# Editing a nanobody against a TUDOR domain-containing protein

The target is the hypervirulence associated protein TUDOR domain-containing protein from leotiomyceta.

Target sequence: MSEIIKDKDGQPIQEGDDVFTPIRGGKHQGEVEKIVTTQEEAKAENVKNPPKVLFTDQHGHGVSHNPETLRHVDK

Starting nanobody, numbered sequentially along the chain: QLQLVESGGGLVQAGGSLRLSCTASGSSISMGWFRQGPGKEREFVASIWVLTGITYYVDSVKGRFTISRDNAKNTLYLQMNSLKSEDTAVYYCAAMDGDDDDPDPHWGKGTRVTVSS

Computed backbone of the complex, before any changes:
């Protein structure tokens, strides 16, 4: 498993980055809180099939998404 | 599906305290409390990541409300202290199960909190 996790556009993802992904009827957007890359980390975060990127979305919900579905938010 | 049952709402004097509970029927990655006051949209109050315990609060409740969880009982709590009339609302428990195929929050039916002057 690669240690460098990249978004849909090939940009590296780090904790603190602003990211989003489209969903039905909108998007989930937030600041990256944790990047899960191992099965041990995935179990500790109660997520499946690493790698996953965890953030709190714009409505206050903690969410988990595949890195390749995310894009960085432009300025 | 994941079911959430809130309890603990009621009528309380301003300055008083209440503790809300929410029991979940299954696992989740995160849980939170939201509220809807009369004639207003539902707003975020507090959230917690289930396994790490990291918490977030809306600014208006910081220092007064505490979110916590009993992992063994799969139960979420909201300790509300120094209550104000603007805290009057229906309080909803919400949870995200972390399933890629189920991106929507799961909601409880709500519990009513009324803060009297």

All structures and binding outcomes here are computed, and none is measured.

## Design 1

If you change proline 105 to aspartate in this binder, predicted binding goes down. Pro105 rests against target His61, as do binder Phe34, Met96 and Trp107. The variant has no reliable placement, so the cause is an inference: a charge may suit this nonpolar cluster poorly, or the loop may need proline's rigidity. The starting nanobody remains the current lead.

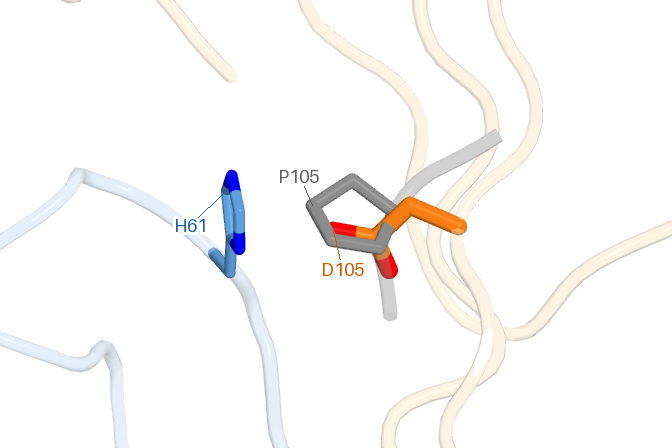
Proline 105 to aspartate beside target His61, with the old side chain gray, the new one orange and the target blue. Only one of the repeated predictions is pictured each time, with dashes for its possible hydrogen bonds; the text goes by what most predictions agree on, which may be fewer bonds.

## Design 2

With proline 103 to tyrosine in place, predicted binding stays about level. Pro103 only grazes target His28, whereas Tyr103 lies against target His65, and binder Asp100 gains a hydrogen bond to target Asn49. The added contacts bring no clear benefit, and the edit is set aside.

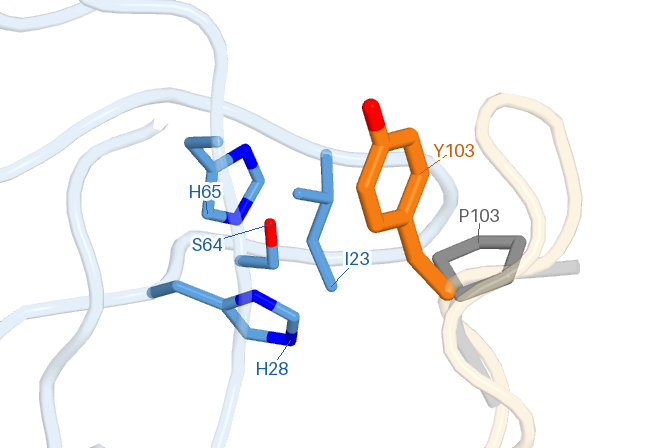
Proline 103 to tyrosine, with target Ile23, His28, Ser64 and His65.

## Design 3

Following aspartate 100 to glutamine, the modelled complex is about equally stable. The salt bridge to target Lys52 gives way to packing against target His65 and Asn66 and hydrogen bonds to Asn66 and Thr69. These new contacts may offset the lost charge pair. The current lead keeps Asp100.

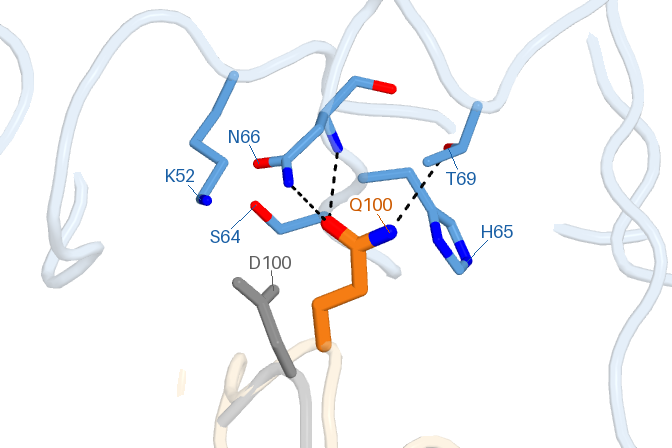
Aspartate 100 to glutamine, with target Lys52, His65, Asn66 and Thr69.

## Design 4

If you change serine 47 to lysine and leucine 51 to isoleucine, predicted binding stays roughly put. Ser47 hardly reaches target Gly60, while the longer Lys47 hydrogen-bonds to target Thr56 and touches His61. Ile51 keeps leucine's contacts with target Ala44, Glu45 and Asn46. Elsewhere, binder Met96 gains contact with target Gly62 and binder Trp49 loses target Val63. Gains and losses may cancel, and neither edit is kept.

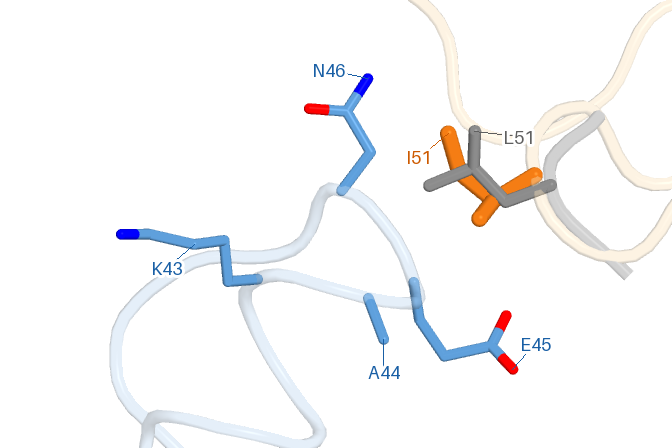
Leucine 51 to isoleucine, with target Lys43, Ala44, Glu45 and Asn46.

## Design 5

With serine 30 to lysine and leucine 51 to valine in place, predicted binding falls. Ser30 sits against target Gly62 and hydrogen-bonds to its backbone, a close approach that may leave no room for lysine. The variant's pose is uncertain, and the shorter Val51 could also contribute. Both edits are dropped.

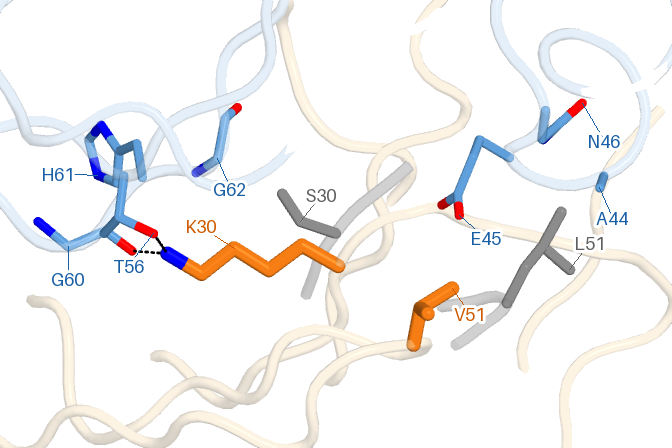
Serine 30 to lysine and leucine 51 to valine, with target Ala44 to Asn46 and Gly60 to Gly62.

## Design 6

Following aspartate 100 to glutamate and proline 105 to lysine, the complex is predicted to be less stable. No dependable pose emerges. Glutamate retains the charge that pairs with target Lys52, so suspicion falls more on removing proline from beside target His61, though the edits are not separated here. The current lead stands.

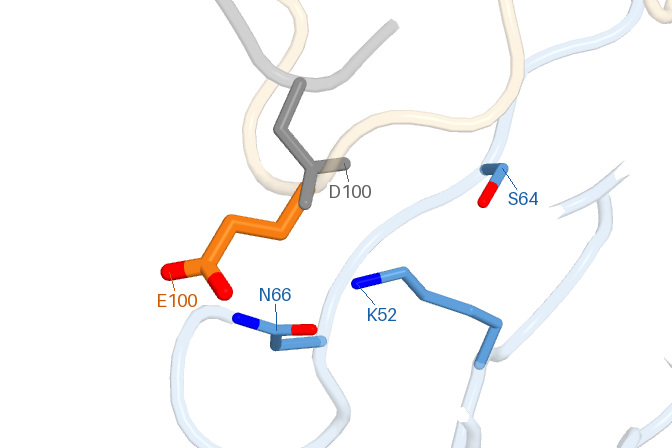
Aspartate 100 to glutamate, with target Lys52, Ser64 and Asn66.

## Design 7

If you change isoleucine 29 to aspartate, computed binding goes down. Ile29 nestles against target Asn46 and Val63. The variant cannot be placed with confidence, but a carboxylate beside valine would probably shed water without gaining a partner charge. Ile29 stays.

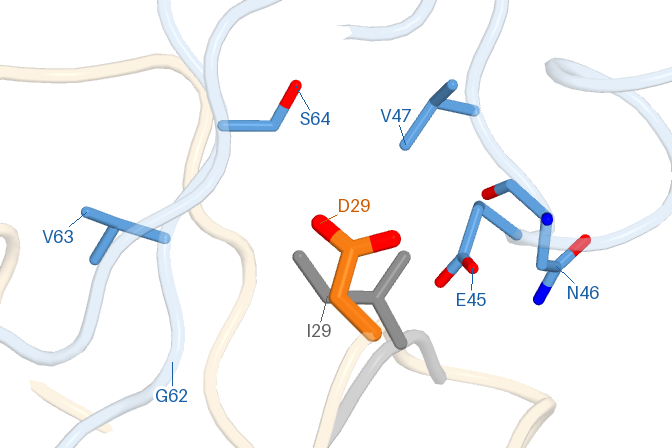
Isoleucine 29 to aspartate, laid onto the earlier design's pose, with target Glu45 to Val47 and Gly62 to Ser64.

## Design 8

With serine 47 to asparagine and tryptophan 49 to phenylalanine in place, modelled binding falls. Trp49 hydrogen-bonds to target Glu33 and spreads across Leu54, Phe55, Gly62 and Val63. Phenylalanine is smaller and lacks the ring NH, a plausible cause, although the pose is unresolved and Asn47 may share the blame. Neither edit is retained.

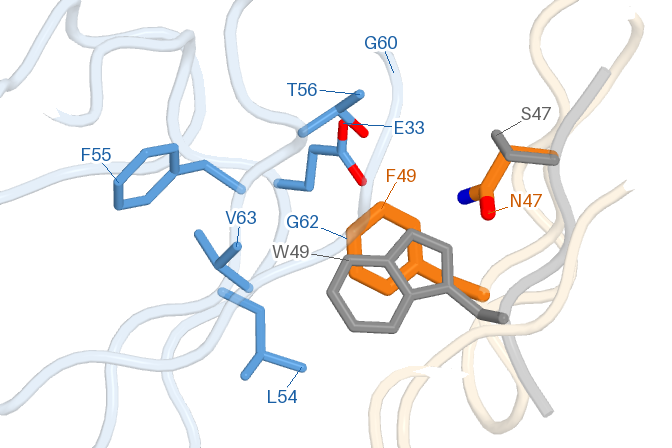
Serine 47 to asparagine and tryptophan 49 to phenylalanine, with target Glu33, Leu54, Phe55, Gly60 and Val63.

## Design 9

Following isoleucine 29 to asparagine and leucine 51 to alanine, the modelled complex is less stable. Both edits remove nonpolar surface, one beside target Val63 and the other along target Ala44 to Asn46. Lost packing is a reasonable guess, but no trustworthy pose confirms it. The current lead is unchanged.

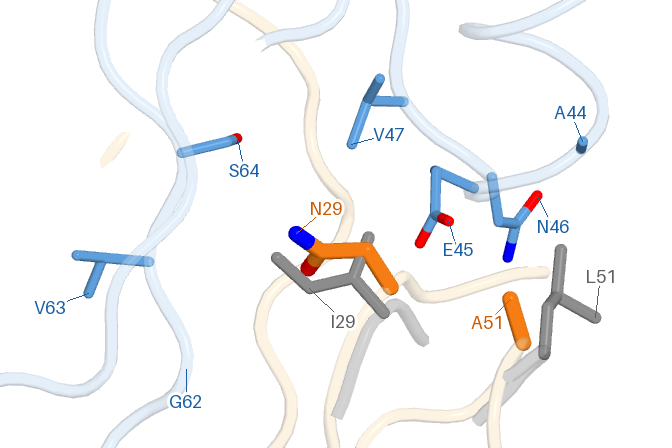
Isoleucine 29 to asparagine and leucine 51 to alanine, with target Ala44 to Val47 and Gly62 to Ser64.

## Design 10

If you change isoleucine 29 to histidine, binding is expected to go down. The new contacts cannot be assigned reliably. A polar ring loses out just as aspartate does, which suggests that the spot beside target Val63 prefers an aliphatic side chain. The edit is dropped.

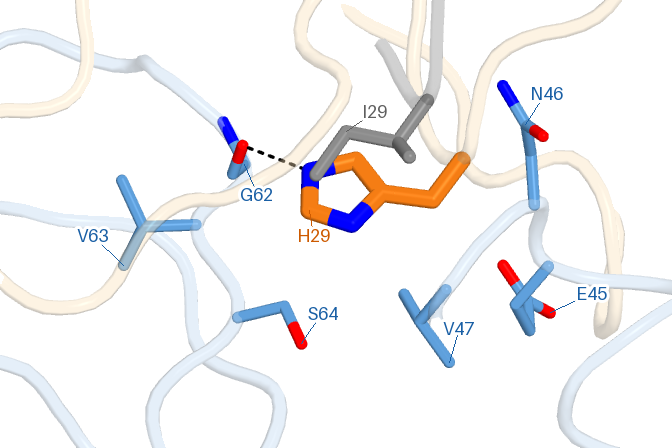
Isoleucine 29 to histidine, with target Glu45 to Val47 and Gly62 to Ser64.

## Design 11

With tryptophan 49 to phenylalanine and proline 105 to tyrosine in place, predicted binding falls. The pair removes a hydrogen-bond donor to target Glu33 and puts a bulkier ring where proline meets target His61. Either could hurt, and without a credible pose their effects remain entangled. Both are discarded.

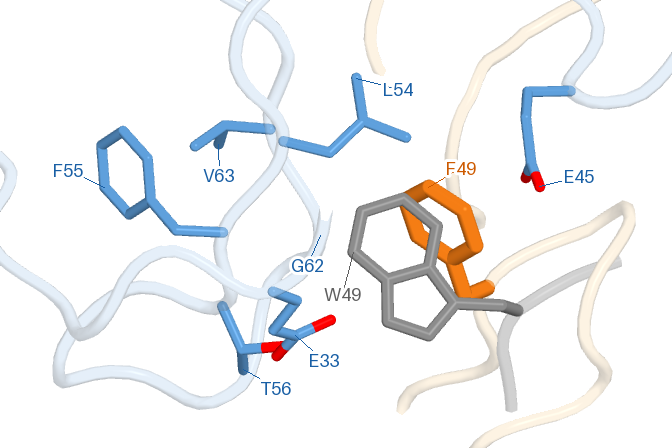
Tryptophan 49 to phenylalanine, with target Glu33, Leu54, Phe55, Gly62 and Val63.

## Design 12

Following threonine 52 to serine, the complex is predicted to be more stable. Thr52 only brushes target Glu45, and Ser52, one methyl group smaller, makes no lasting contact with the target. The contacts do not explain the gain. This design becomes the current lead.

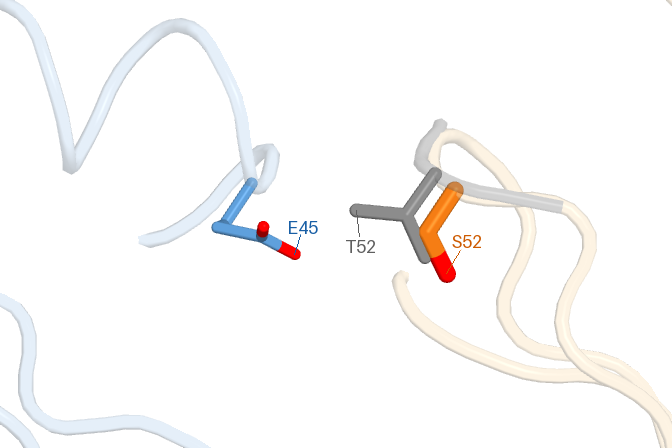
Threonine 52 to serine, with target Glu45.

## Design 13

If you change glycine 98 to asparagine, predicted binding goes up. Gly98 has no consistent contact, whereas Asn98 hydrogen-bonds to the backbone of target Asn46 and leans on Lys48. The amide appears to add an anchor on this polar target loop, and replacing glycine may also steady the binder. Asn98 joins Ser52 in the current lead.

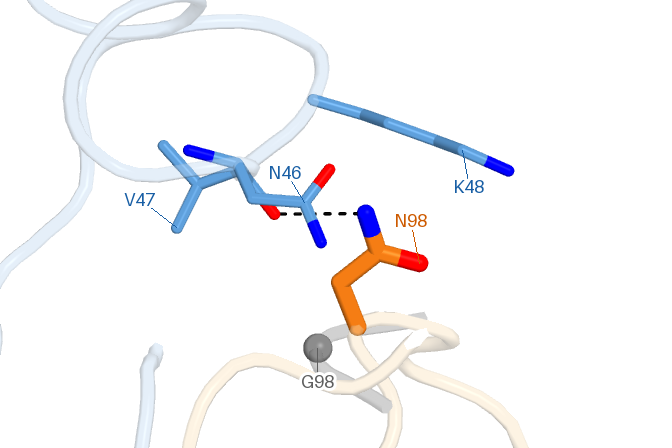
Glycine 98 to asparagine, with target Asn46, Val47 and Lys48.

## Design 14

With isoleucine 29 to asparagine and leucine 51 to tryptophan in place, computed binding falls sharply. The variant finds no convincing pose. Asn29 probably weakens packing against target Val63, while tryptophan may crowd target Ala44 to Asn46. Their shares of the loss are unknown, and neither is kept.

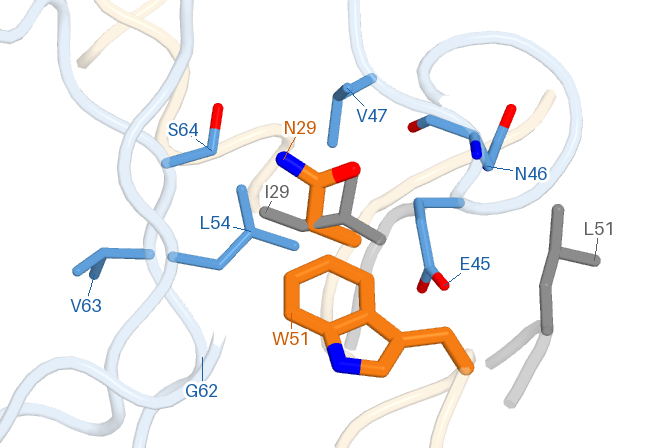
Isoleucine 29 to asparagine and leucine 51 to tryptophan, with target Glu45, Asn46, Leu54 and Val63.

## Design 15

Following methionine 96 to isoleucine and proline 105 to leucine, the modelled complex is far less stable. Both original residues press against target His61. Their replacements are also nonpolar, so shape or loop geometry seems to matter here, although no reliable pose shows how. The current lead keeps Met96 and Pro105.

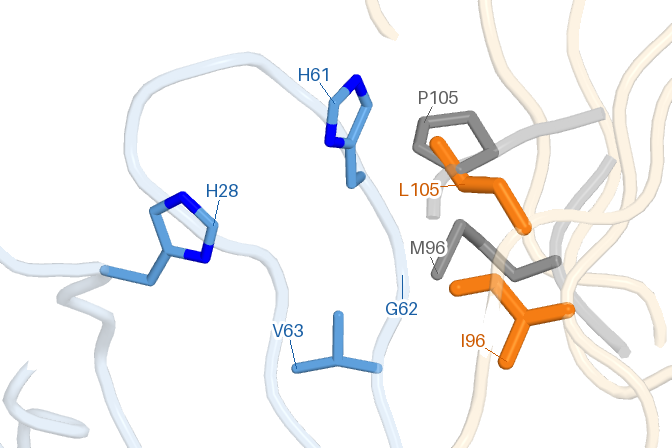
Methionine 96 to isoleucine and proline 105 to leucine, with target His28, His61, Gly62 and Val63.

## Design 16

If you change leucine 51 to serine and aspartate 100 to glutamate, predicted binding goes up. Ser51 gives up some of leucine's packing but still touches target Glu45 and adds a hydrogen bond to the backbone of Ala44, in a target helix. Glu100 preserves the salt bridge with target Lys52, lies against that lysine and hydrogen-bonds to target Asn49. Either edit could account for the gain, and both enter the current lead.

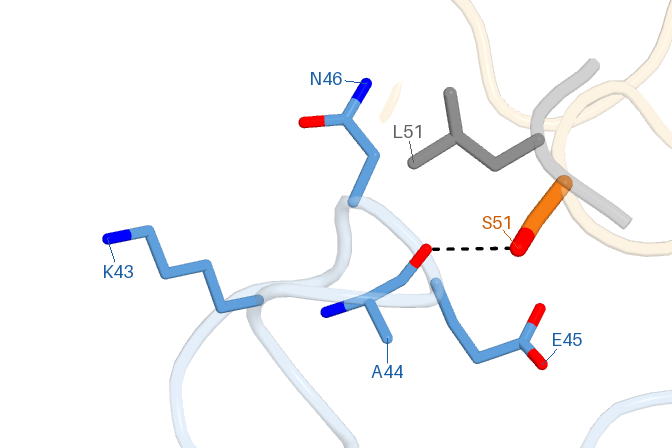
Leucine 51 to serine, with target Lys43, Ala44, Glu45 and Asn46.

## Design 17

With glutamate 100 to arginine in place, modelled binding falls. The links to target Asn49 and Lys52 vanish, and Arg100 finds no stable partner. Lys52 probably repels the positive charge, and arginine lacks the replacement contacts that glutamine makes in design 3. The edit is dropped.

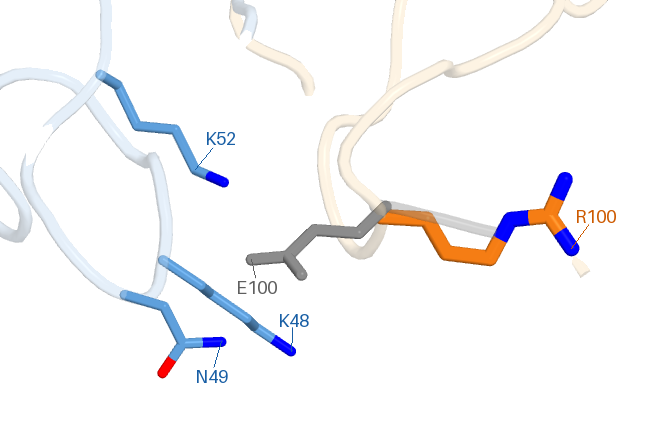
Glutamate 100 to arginine, with target Lys48, Asn49 and Lys52.

## Design 18

Following glutamate 100 to aspartate and proline 103 to tyrosine, the complex is predicted to be more stable. Asp100 holds the hydrogen bond to target Asn49 and the salt bridge to Lys52. Tyr103 covers target Ile23, His28 and His65, where proline only skims His28, while binder Ile29 loses contact with target Asn46.

The broader aromatic packing may help. However, the same tyrosine makes little difference in design 2, so any benefit seems to depend on the surrounding sequence, and it cannot take sole credit. Both edits are carried forward.

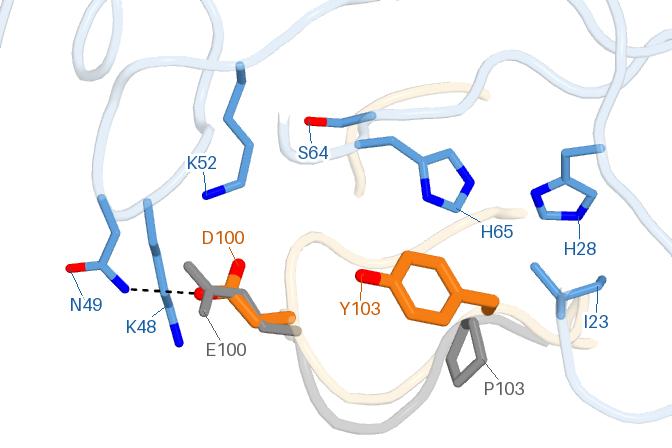
Glutamate 100 to aspartate and proline 103 to tyrosine, with target Ile23, His28, Asn49, Lys52 and His65.

## The final design and what the target favors

Design 18 is the best overall, with far better predicted binding than the start and moderate confidence in its modelled interface. Its net edits are leucine 51 to serine, threonine 52 to serine, glycine 98 to asparagine and proline 103 to tyrosine.

Final sequence: QLQLVESGGGLVQAGGSLRLSCTASGSSISMGWFRQGPGKEREFVASIWVSSGITYYVDSVKGRFTISRDNAKNTLYLQMNSLKSEDTAVYYCAAMDNDDDDYDPHWGKGTRVTVSS

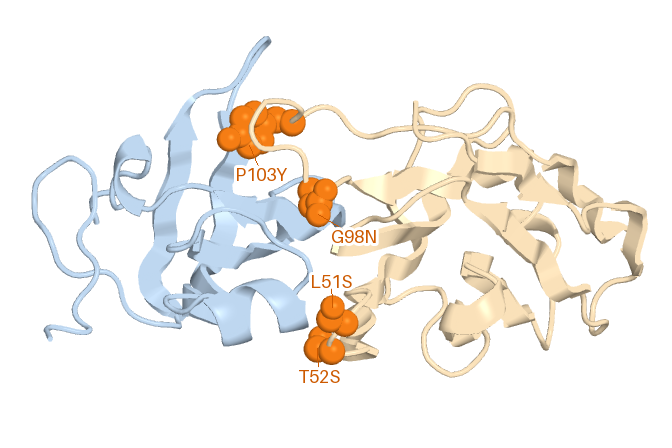
The whole final complex, with the target pale blue, the binder pale orange and side chains that differ from the start as orange spheres.

The predictions favor a closely fitted core along the target strand from Gly60 to Val63. Binder Phe34, Met96, Pro105 and Trp107 surround target His61, aliphatic Ile29 meets target Val63, and small Ser30 bonds to the backbone of target Gly62. Binder Trp49 supplies a broad ring and, with Tyr56, hydrogen bonds to target Glu33.

Around that core, they favor serines at binder positions 51 and 52, an amide at 98 for target Asn46, an acid at 100 for target Lys52 and, in the final sequence, an aromatic ring at 103. Glutamine at 100 is tolerated in the starting sequence.

They disfavor polar residues at binder position 29, arginine at 100 and aspartate at 105. On the weaker evidence of paired edits, they also argue against other replacements of Pro105, lysine at 30, phenylalanine at 49, tryptophan at 51 and isoleucine at 96.